# Residue Replacements in a Minibinder for a PTS Sugar Transporter Subunit

The target is PTS sugar transporter subunit IIB from Erysipelotrichaceae.

Target sequence: MICDIRIDDRLIHGQVCGFWIPHHNLQRIVIVDDEIIHDAQRKTALKFGCPDKCKLSIFSTDSAADKFNRKIDEGIRVMILCQSSIPLLKLYEKGYHFKEITVGNMASKPDSTRIRKTLFVSKEEKEAFIKLSEYGVKIISQMVPSEPREDIIDEIRKG

Starting binder sequence: NERKAALKLLKSNEKVFLKLASKSAVQKLVDDVERKYKKGESAEAMLKAMKDFLKNNEIRLTQYYDLSKRSMTATFKGPKGKIRSVRLRFKKSQ

Predicted starting complex, target first:
Amino acid sequence: MICDIRIDDRLIHGQVCGFWIPHHNLQRIVIVDDEIIHDAQRKTALKFGCPDKCKLSIFSTDSAADKFNRKIDEGIRVMILCQSSIPLLKLYEKGYHFKEITVGNMASKPDSTRIRKTLFVSKEEKEAFIKLSEYGVKIISQMVPSEPREDIIDEIRKG
Amino acid sequence: NERKAALKLLKSNEKVFLKLASKSAVQKLVDDVERKYKKGESAEAMLKAMKDFLKNNEIRLTQYYDLSKRSMTATFKGPKGKIRSVRLRFKKSQ
Repeated sequence: MICDIRIDDRLIHGQVCGFWIPHHNLQRIVIVDDEIIHDAQRKTALKFGCPDKCKLSIFSTDSAADKFNRKIDEGIRVMILCQSSIPLLKLYEKGYHFKEITVGNMASKPDSTRIRKTLFVSKEEKEAFIKLSEYGVKIISQMVPSEPREDIIDEIRKG
Repeated sequence: NERKAALKLLKSNEKVFLKLASKSAVQKLVDDVERKYKKGESAEAMLKAMKDFLKNNEIRLTQYYDLSKRSMTATFKGPKGKIRSVRLRFKKSQ
């Protein structure tokens, strides 16, 4: 089952490993990214950082759409993890439809606006969030499991 | 390609591993990973050897990958029980 579809630009880091993996009892994390698939050293870094109890897969948006539509998550507890809204919009438009995403950390970058303390959204990321919301996807801010889940699309639109 | 990246992770950070464990323990790890590489074992097997080394030395990985510096941070319990951190660098593969 897909336990969460999450944005965190740090990908495999202390909050994912310390809170989200145990919170969902995750067996697999699937990173969806069209750039990382070509970077052997970055893939190595991500795999090295992932705890042994949880498997890590890294797919392109094309591959992820195909695999999730074929139910590769059946019988296992999976988190889909992306660095931004852009690969998630691509995943949605390639035919893998989901109803909600959670947003953690998105660091400052060129042409970005601060929405929350650790949430900066570029123009292109904002457009992707808005399109996802227009498809009916809920955009929920939550850094750790103990924090309230907050719908943030209106804040993203204003930013 | 990933096999070379795994070997480079170890070799480029050997001095960092020497801060985490004894010289003899690090040399054993280096010898084991190099042997795995020469015998054609997978990148996953090489990384597992390094992860097992960290686990056996009570080093906890609380990491993030910094793309601009191509590095990640590992934490461990240092002398007198203080939590310390070190940076592991990931240079581009040739």

Every structure and outcome below is computed, not measured: the verdicts come from a model's own rating of each interface, and whether any design really binds is unknown.

1. Lys92→Arg, in a binder loop, probably makes no difference to binding, by the model's estimate. The working design stays as it is. Lys92 only grazes the target's Gln41, and Arg92 does the same. Both side chains carry a positive charge, so the replacement likely changes little that the target can sense.

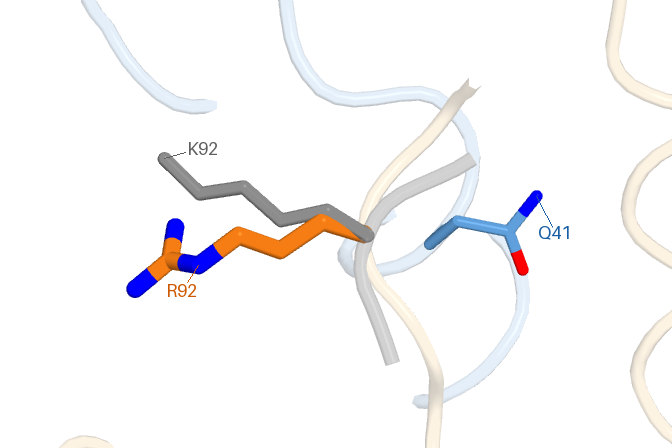
Lys92→Arg near the target's Gln41, with the old side chain in gray, the new one in orange and the target's residue in blue. Only one of the repeated predictions is pictured each time, with dashes for its possible hydrogen bonds; some don't hold up in repeat predictions, and the text doesn't count them.

2. This variant pairs Lys51→Leu, in the binder's third helix, with Tyr64→Met, in a loop. Its predicted binding affinity declines sharply, and neither replacement is kept. Lys51 packs on the target's Phe48, bonds to the backbone of its Lys47 and Cys50, and forms a salt bridge with its Asp52; Leu51 keeps only the Phe48 contact. Met64 reaches more of the target than Tyr64 did, adding Ile12 and Gly49 to His13. The lost charge at 51 may explain the decline, but the pair doesn't separate the two effects.

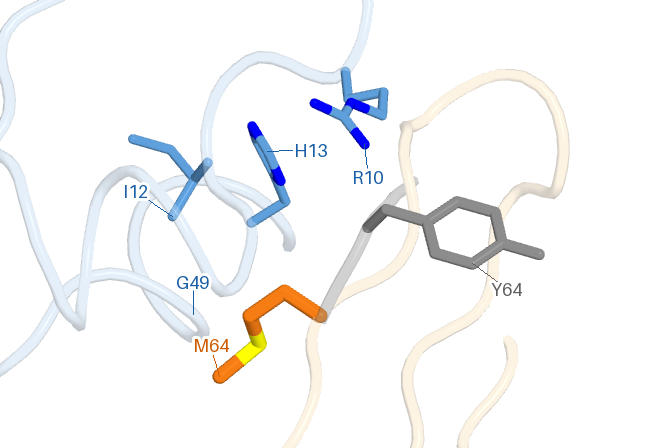
Tyr64→Met beside the target's Arg10, Ile12, His13 and Gly49.

3. Here's the takeaway for Leu47→Tyr, in the third helix, combined with Tyr65→Ser, in a loop: predicted binding deteriorates greatly, and the working design stands. Leu47 packs on the target's Thr44, Lys47 and Phe48, while Tyr65 packs on its Arg42 and Ala45. The model can't place this variant reliably, so its new contacts can't be read. Serine is much smaller than tyrosine and has no ring, which may cost contact at 65, but the share of each replacement is unknown.

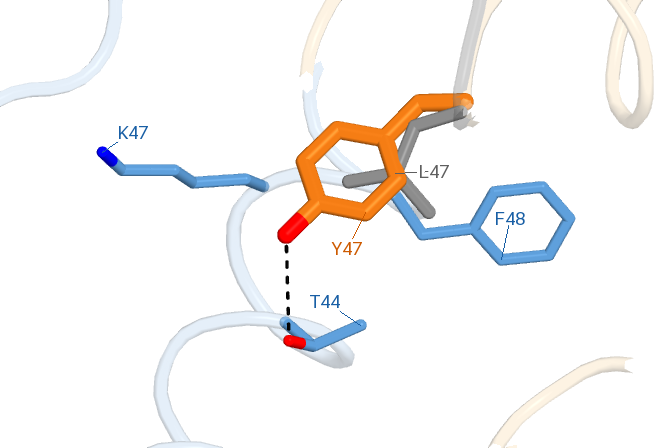
Leu47→Tyr beside the target's Thr44, Lys47 and Phe48.

4. Swapping in Ala5→Val and Ala6→Glu, neighbors in the binder's first helix, is predicted to leave a much weaker binder of the target. Both are set aside. Ala5 packs on the target's Ala40 and Gln41, and Ala6 lies just within reach of its Thr44. Again the model settles on no trustworthy placement. Both new side chains are larger than alanine, so crowding is a possible cause, though the contacts can't confirm it or divide the blame.

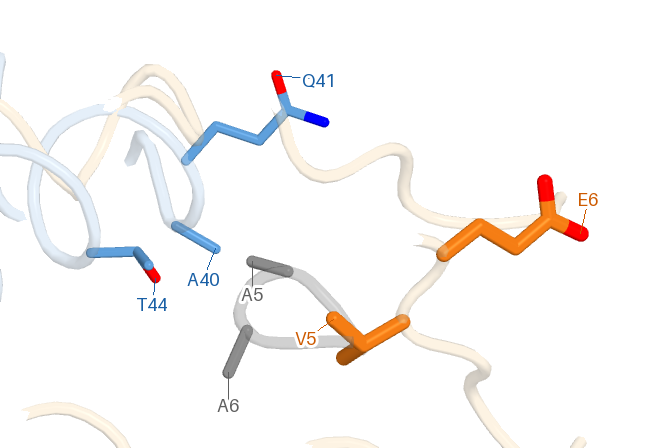
Ala5→Val and Ala6→Glu, laid onto the earlier design's pose, near the target's Ala40, Gln41 and Thr44.

5. When Leu9→Arg, in the first helix, is introduced into the working design, predicted binding to the target declines steeply. The replacement is dropped. Leu9 packs on the target's Phe48, a contact between two nonpolar side chains. Arg9 would bring a long, charged group to that spot, which probably suits it poorly; with no dependable pose, the new contacts remain unknown.

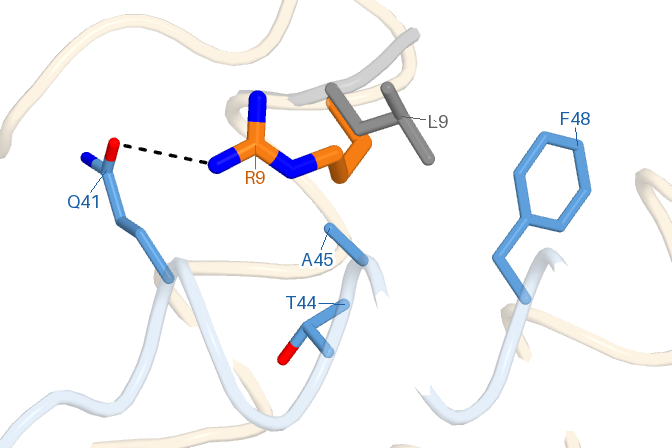
Leu9→Arg near the target's Gln41, Thr44, Ala45 and Phe48.

6. Leu47→Tyr, in the third helix, together with Ser93→Ala, in a loop, probably impairs binding, according to the model. The working design doesn't change. Tyr47 keeps the packing of Leu47 on the target's Thr44, Lys47 and Phe48, and even adds a hydrogen bond to Thr44. Ala93, like Ser93, makes only marginal contact. Elsewhere, binder Ala5 loses its packing on the target's Ala40, and binder Glu44 its salt bridge with the target's Lys47. Those losses may outweigh the gain, but which replacement causes them isn't clear.

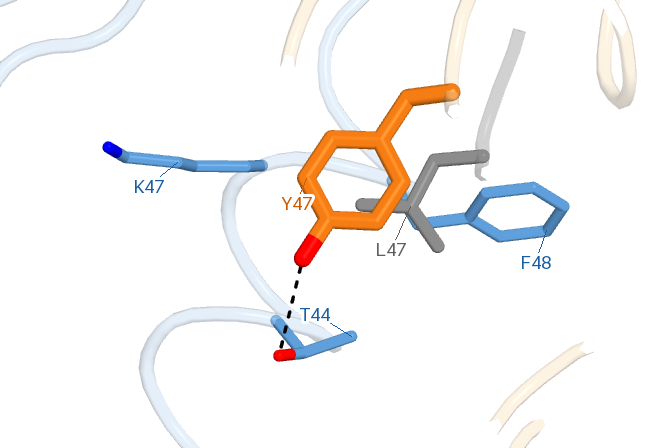
Leu47→Tyr beside the target's Thr44, Lys47 and Phe48.

7. For the Arg70→Ile variant, altered in a loop, the predicted binding affinity declines, so Arg70 stays. Arg70 forms a salt bridge with the target's Asp39. Ile70 packs instead on the target's Arg42 and Ala45, while binder Tyr65 gives up its own contact with Ala45. An uncharged side chain can't pair with Asp39, and the new packing apparently doesn't make up for it.

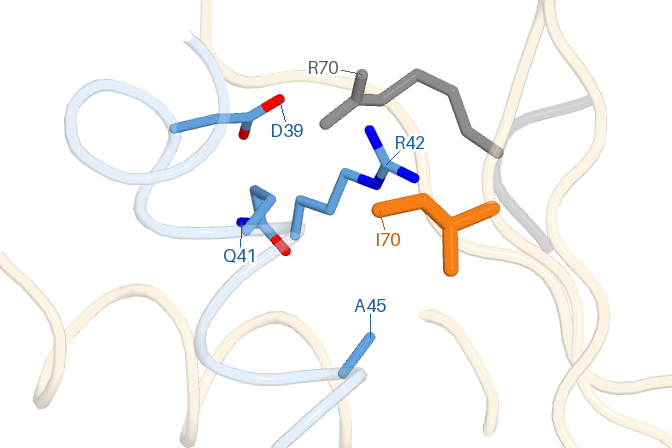
Arg70→Ile near the target's Asp39, Gln41, Arg42 and Ala45.

8. Here's the takeaway for Lys51→Asn, in the third helix, with Lys91→Arg, in a loop: predicted binding deteriorates, and neither replacement is carried forward. Asn51 still packs on the target's Phe48 but loses the salt bridge with its Asp52 and the hydrogen bonds to the backbone of Lys47 and Cys50. At 91, a hydrogen bond from the binder's backbone to the target's Gln41 disappears. Loss of the positive charge at 51 is a likely contributor, though not an isolated one.

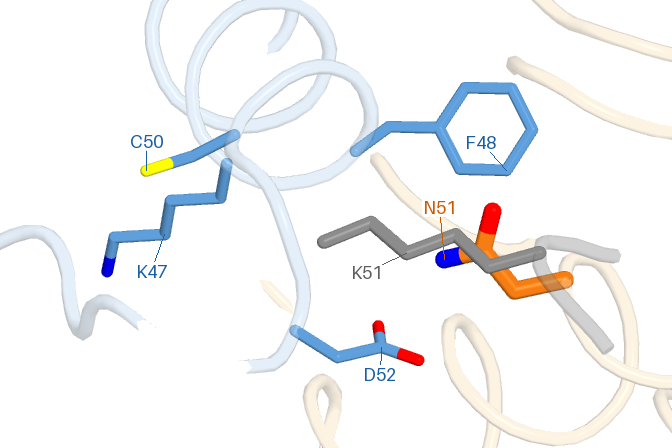
Lys51→Asn beside the target's Lys47, Phe48, Cys50 and Asp52.

9. Swapping in Leu47→Pro, in the third helix, is predicted to leave the binder a weaker binder of the target. Leu47 is retained. Pro47 touches the target's Lys47 but no longer its Thr44 or Phe48, and binder Leu9 shifts its packing from Phe48 to Ala45. New salt bridges from binder Asp66 to the target's Arg42 and from binder Lys69 to its Glu35 don't rescue the result. Proline commonly disturbs helices, which may be the reason here.

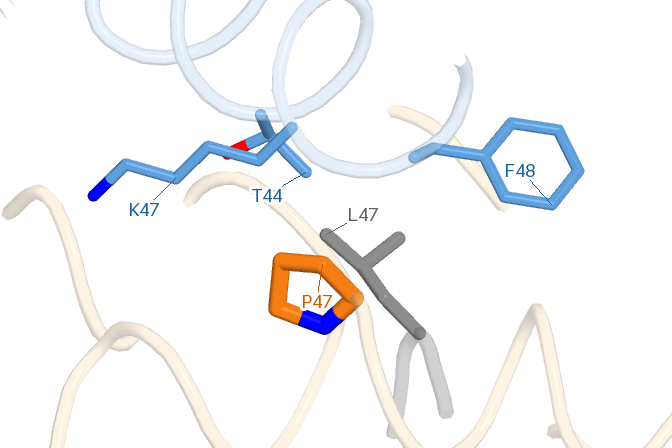
Leu47→Pro beside the target's Thr44, Lys47 and Phe48.

10. When Glu2→Asp and Leu9→Ala, both in the first helix, are introduced into the working design, predicted binding to the target improves. Both are carried forward. Asp2 keeps the salt bridges of Glu2 with the target's Lys43 and Lys47. Ala9 gives up packing on the target's Phe48, a contact that binder Phe90 now makes. That exchange may help, but the variant doesn't show which replacement matters.

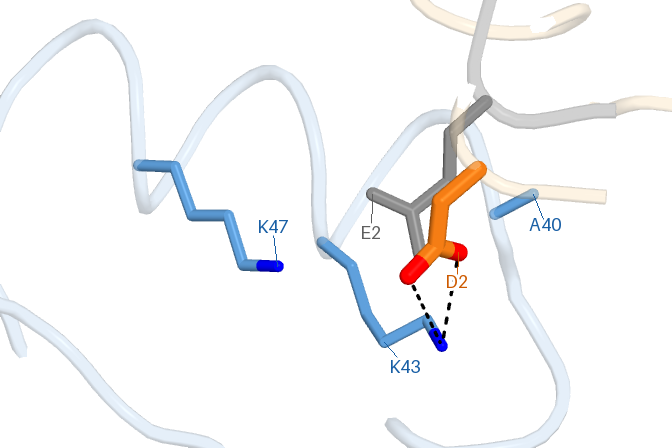
Glu2→Asp near the target's Ala40, Lys43 and Lys47.

11. Phe90→Arg, in a loop, probably impairs binding severely, in the model's view. Phe90 remains. It packs on the target's Thr44, Ala45 and Phe48, whereas Arg90 only skims Asp39 and Arg42. The whole pose shifts, and binder Tyr64 and Tyr65 lose their packing on the target's His13 and Ala45. A charged side chain is likely a poor substitute for an aromatic ring against this largely nonpolar patch.

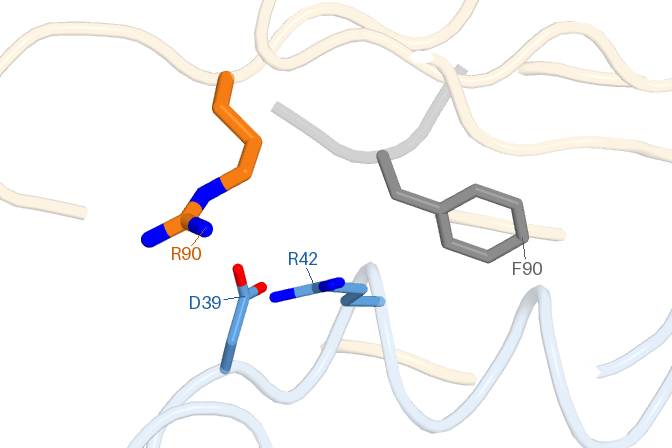
Phe90→Arg near the target's Asp39 and Arg42, with the old binder laid onto the new pose.

12. For the Met50→Arg variant, altered in the third helix, the predicted binding affinity falls heavily. The working design is untouched. Met50 packs on the target's Phe48. The model finds no reliable position for the variant, so no replacement contact can be described; a positive charge in place of a nonpolar side chain is the probable difficulty.

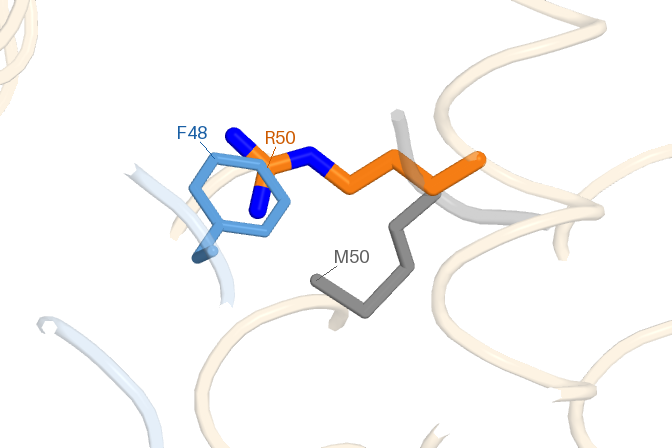
Met50→Arg, laid onto the earlier design's pose, facing the target's Phe48.

13. Here's the takeaway for Leu61→Val, in a loop: predicted binding deteriorates, and Leu61 stays. Leu61 packs on the target's Phe48, while Val61 hardly meets it. Both side chains are nonpolar, but valine is smaller, so lost reach is the likely explanation.

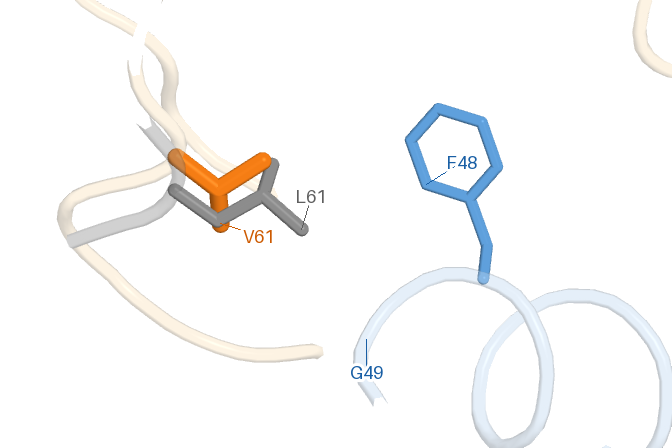
Leu61→Val near the target's Phe48 and Gly49.

14. Swapping in Tyr65→Phe, in a loop, is predicted to leave the binder a stronger binder of the target. Phe65 joins the working design. It packs on the target's Arg42 and Ala45 just as Tyr65 did, so the ring appears to matter there and the hydroxyl seems dispensable. Nearby, binder Phe90 trades the target's Phe48 for Gln41, and binder Lys92 now packs on Asp39.

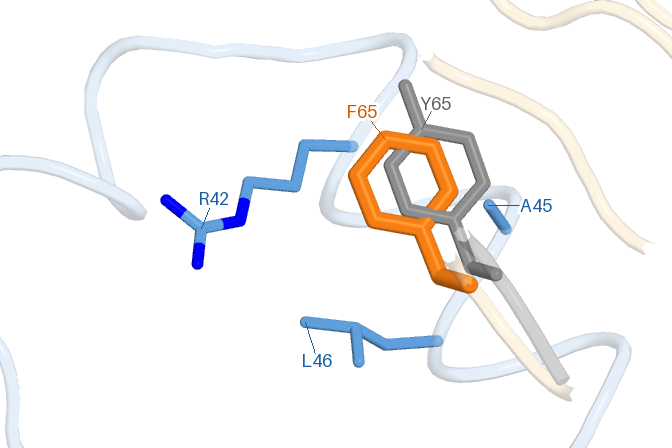
Tyr65→Phe near the target's Arg42, Ala45 and Leu46.

15. When Leu67→Tyr, in a loop, is introduced into the working design, predicted binding to the target declines markedly. Leu67 is kept. Both side chains pack on the target's Arg42, so the direct contact doesn't explain the drop. Binder Tyr64, however, loses its packing on the target's Ile12 and Cys17. The bulkier side chain may disturb the loop around it.

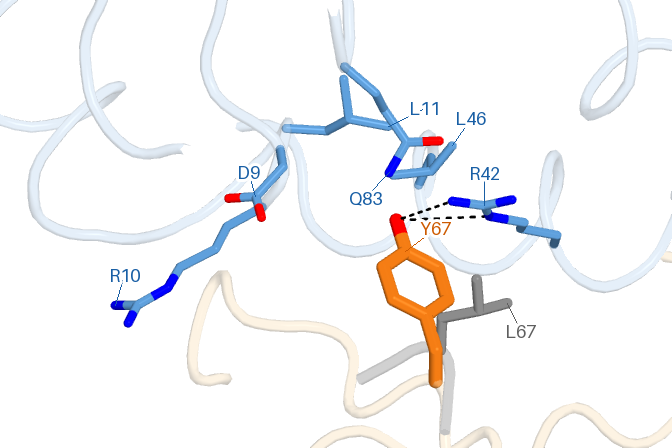
Leu67→Tyr near the target's Asp9, Arg10, Leu11, Arg42, Leu46 and Gln83.

16. Gln63→Pro, in a loop, probably improves binding, as the model sees it, and is carried forward. Gln63 has no steady contact with the target in the working design; Pro63 packs on its His13, Cys17 and Gly49. Binder Tyr64 exchanges the target's Ile12 and Cys17 for Arg10, and binder Lys51 loses its hydrogen bond to the backbone of Lys47. The new nonpolar contact at 63 likely outweighs these losses.

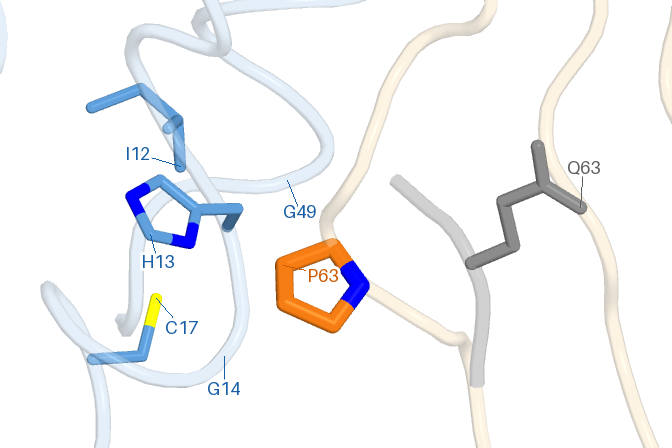
Gln63→Pro near the target's Ile12, His13, Gly14, Cys17 and Gly49, with the old binder laid onto the new pose.

17. For the Lys51→Val variant, altered in the third helix, the predicted binding affinity drops substantially. Lys51 stays. Val51 still packs on the target's Phe48, but the hydrogen bond to the backbone of Cys50 and the salt bridge with Asp52 are gone. Binder Lys55 forms a salt bridge with that same Asp52, evidently without full compensation. With no second replacement involved, this variant points to the polar, charged role of Lys51 itself.

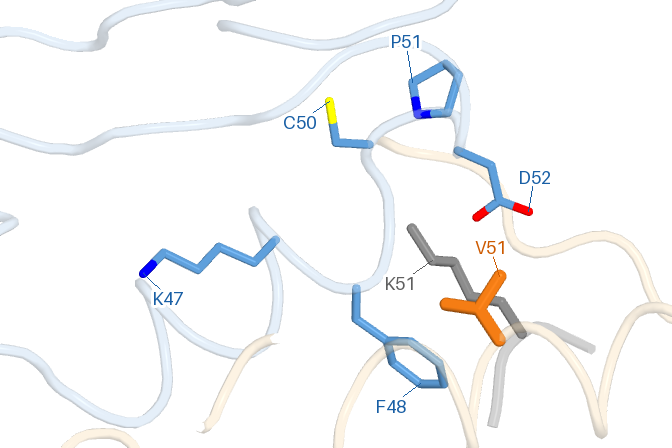
Lys51→Val beside the target's Lys47, Phe48, Cys50, Pro51 and Asp52.

The best design overall is the one carrying Glu2→Asp, Leu9→Ala, Tyr65→Phe and Gln63→Pro. It is predicted to bind far better than the starting design.

Final binder sequence: NDRKAALKALKSNEKVFLKLASKSAVQKLVDDVERKYKKGESAEAMLKAMKDFLKNNEIRLTPYFDLSKRSMTATFKGPKGKIRSVRLRFKKSQ

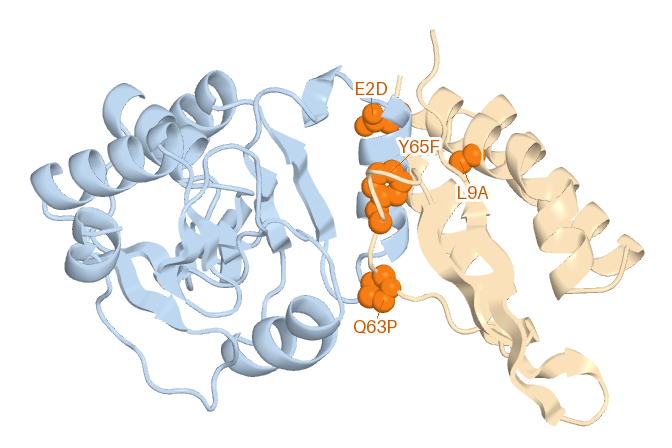
The whole final complex, with the target in pale blue, the binder in pale orange and the side chains that differ from the start as orange spheres.

What this target wants from a binder, as far as the predictions show, is a nonpolar surface framed by well-placed charges. The target's Phe48 is the center of the nonpolar part. Binder Leu47, Met50, Leu54 and Leu61 pack on it, and the predictions favor keeping the first two and Leu61 as they are; Leu54 was never varied. Position 9 tolerates alanine, at least alongside Asp2, but not arginine.

Around the target's Arg42 and Ala45, the predictions favor phenylalanine at 65 and leucine at 67. Phenylalanine also suits position 90, and proline suits position 63, against His13, Cys17 and Gly49.

Charge should match its partner. Lysine at 51 serves the target's Asp52, and all three uncharged substitutes fare worse, though only valine was tried alone. Arginine at 70 answers Asp39. Acidic residues at 2 and 44 face the target's Lys43 and Lys47, with position 44 untested.

The predictions advise against arginine where the binder meets Phe48, against proline at 47, and against trimming Leu61 or enlarging Leu67. They also urge caution with tyrosine at 47 and with larger side chains at 5 and 6, where paired replacements leave the cause unsettled.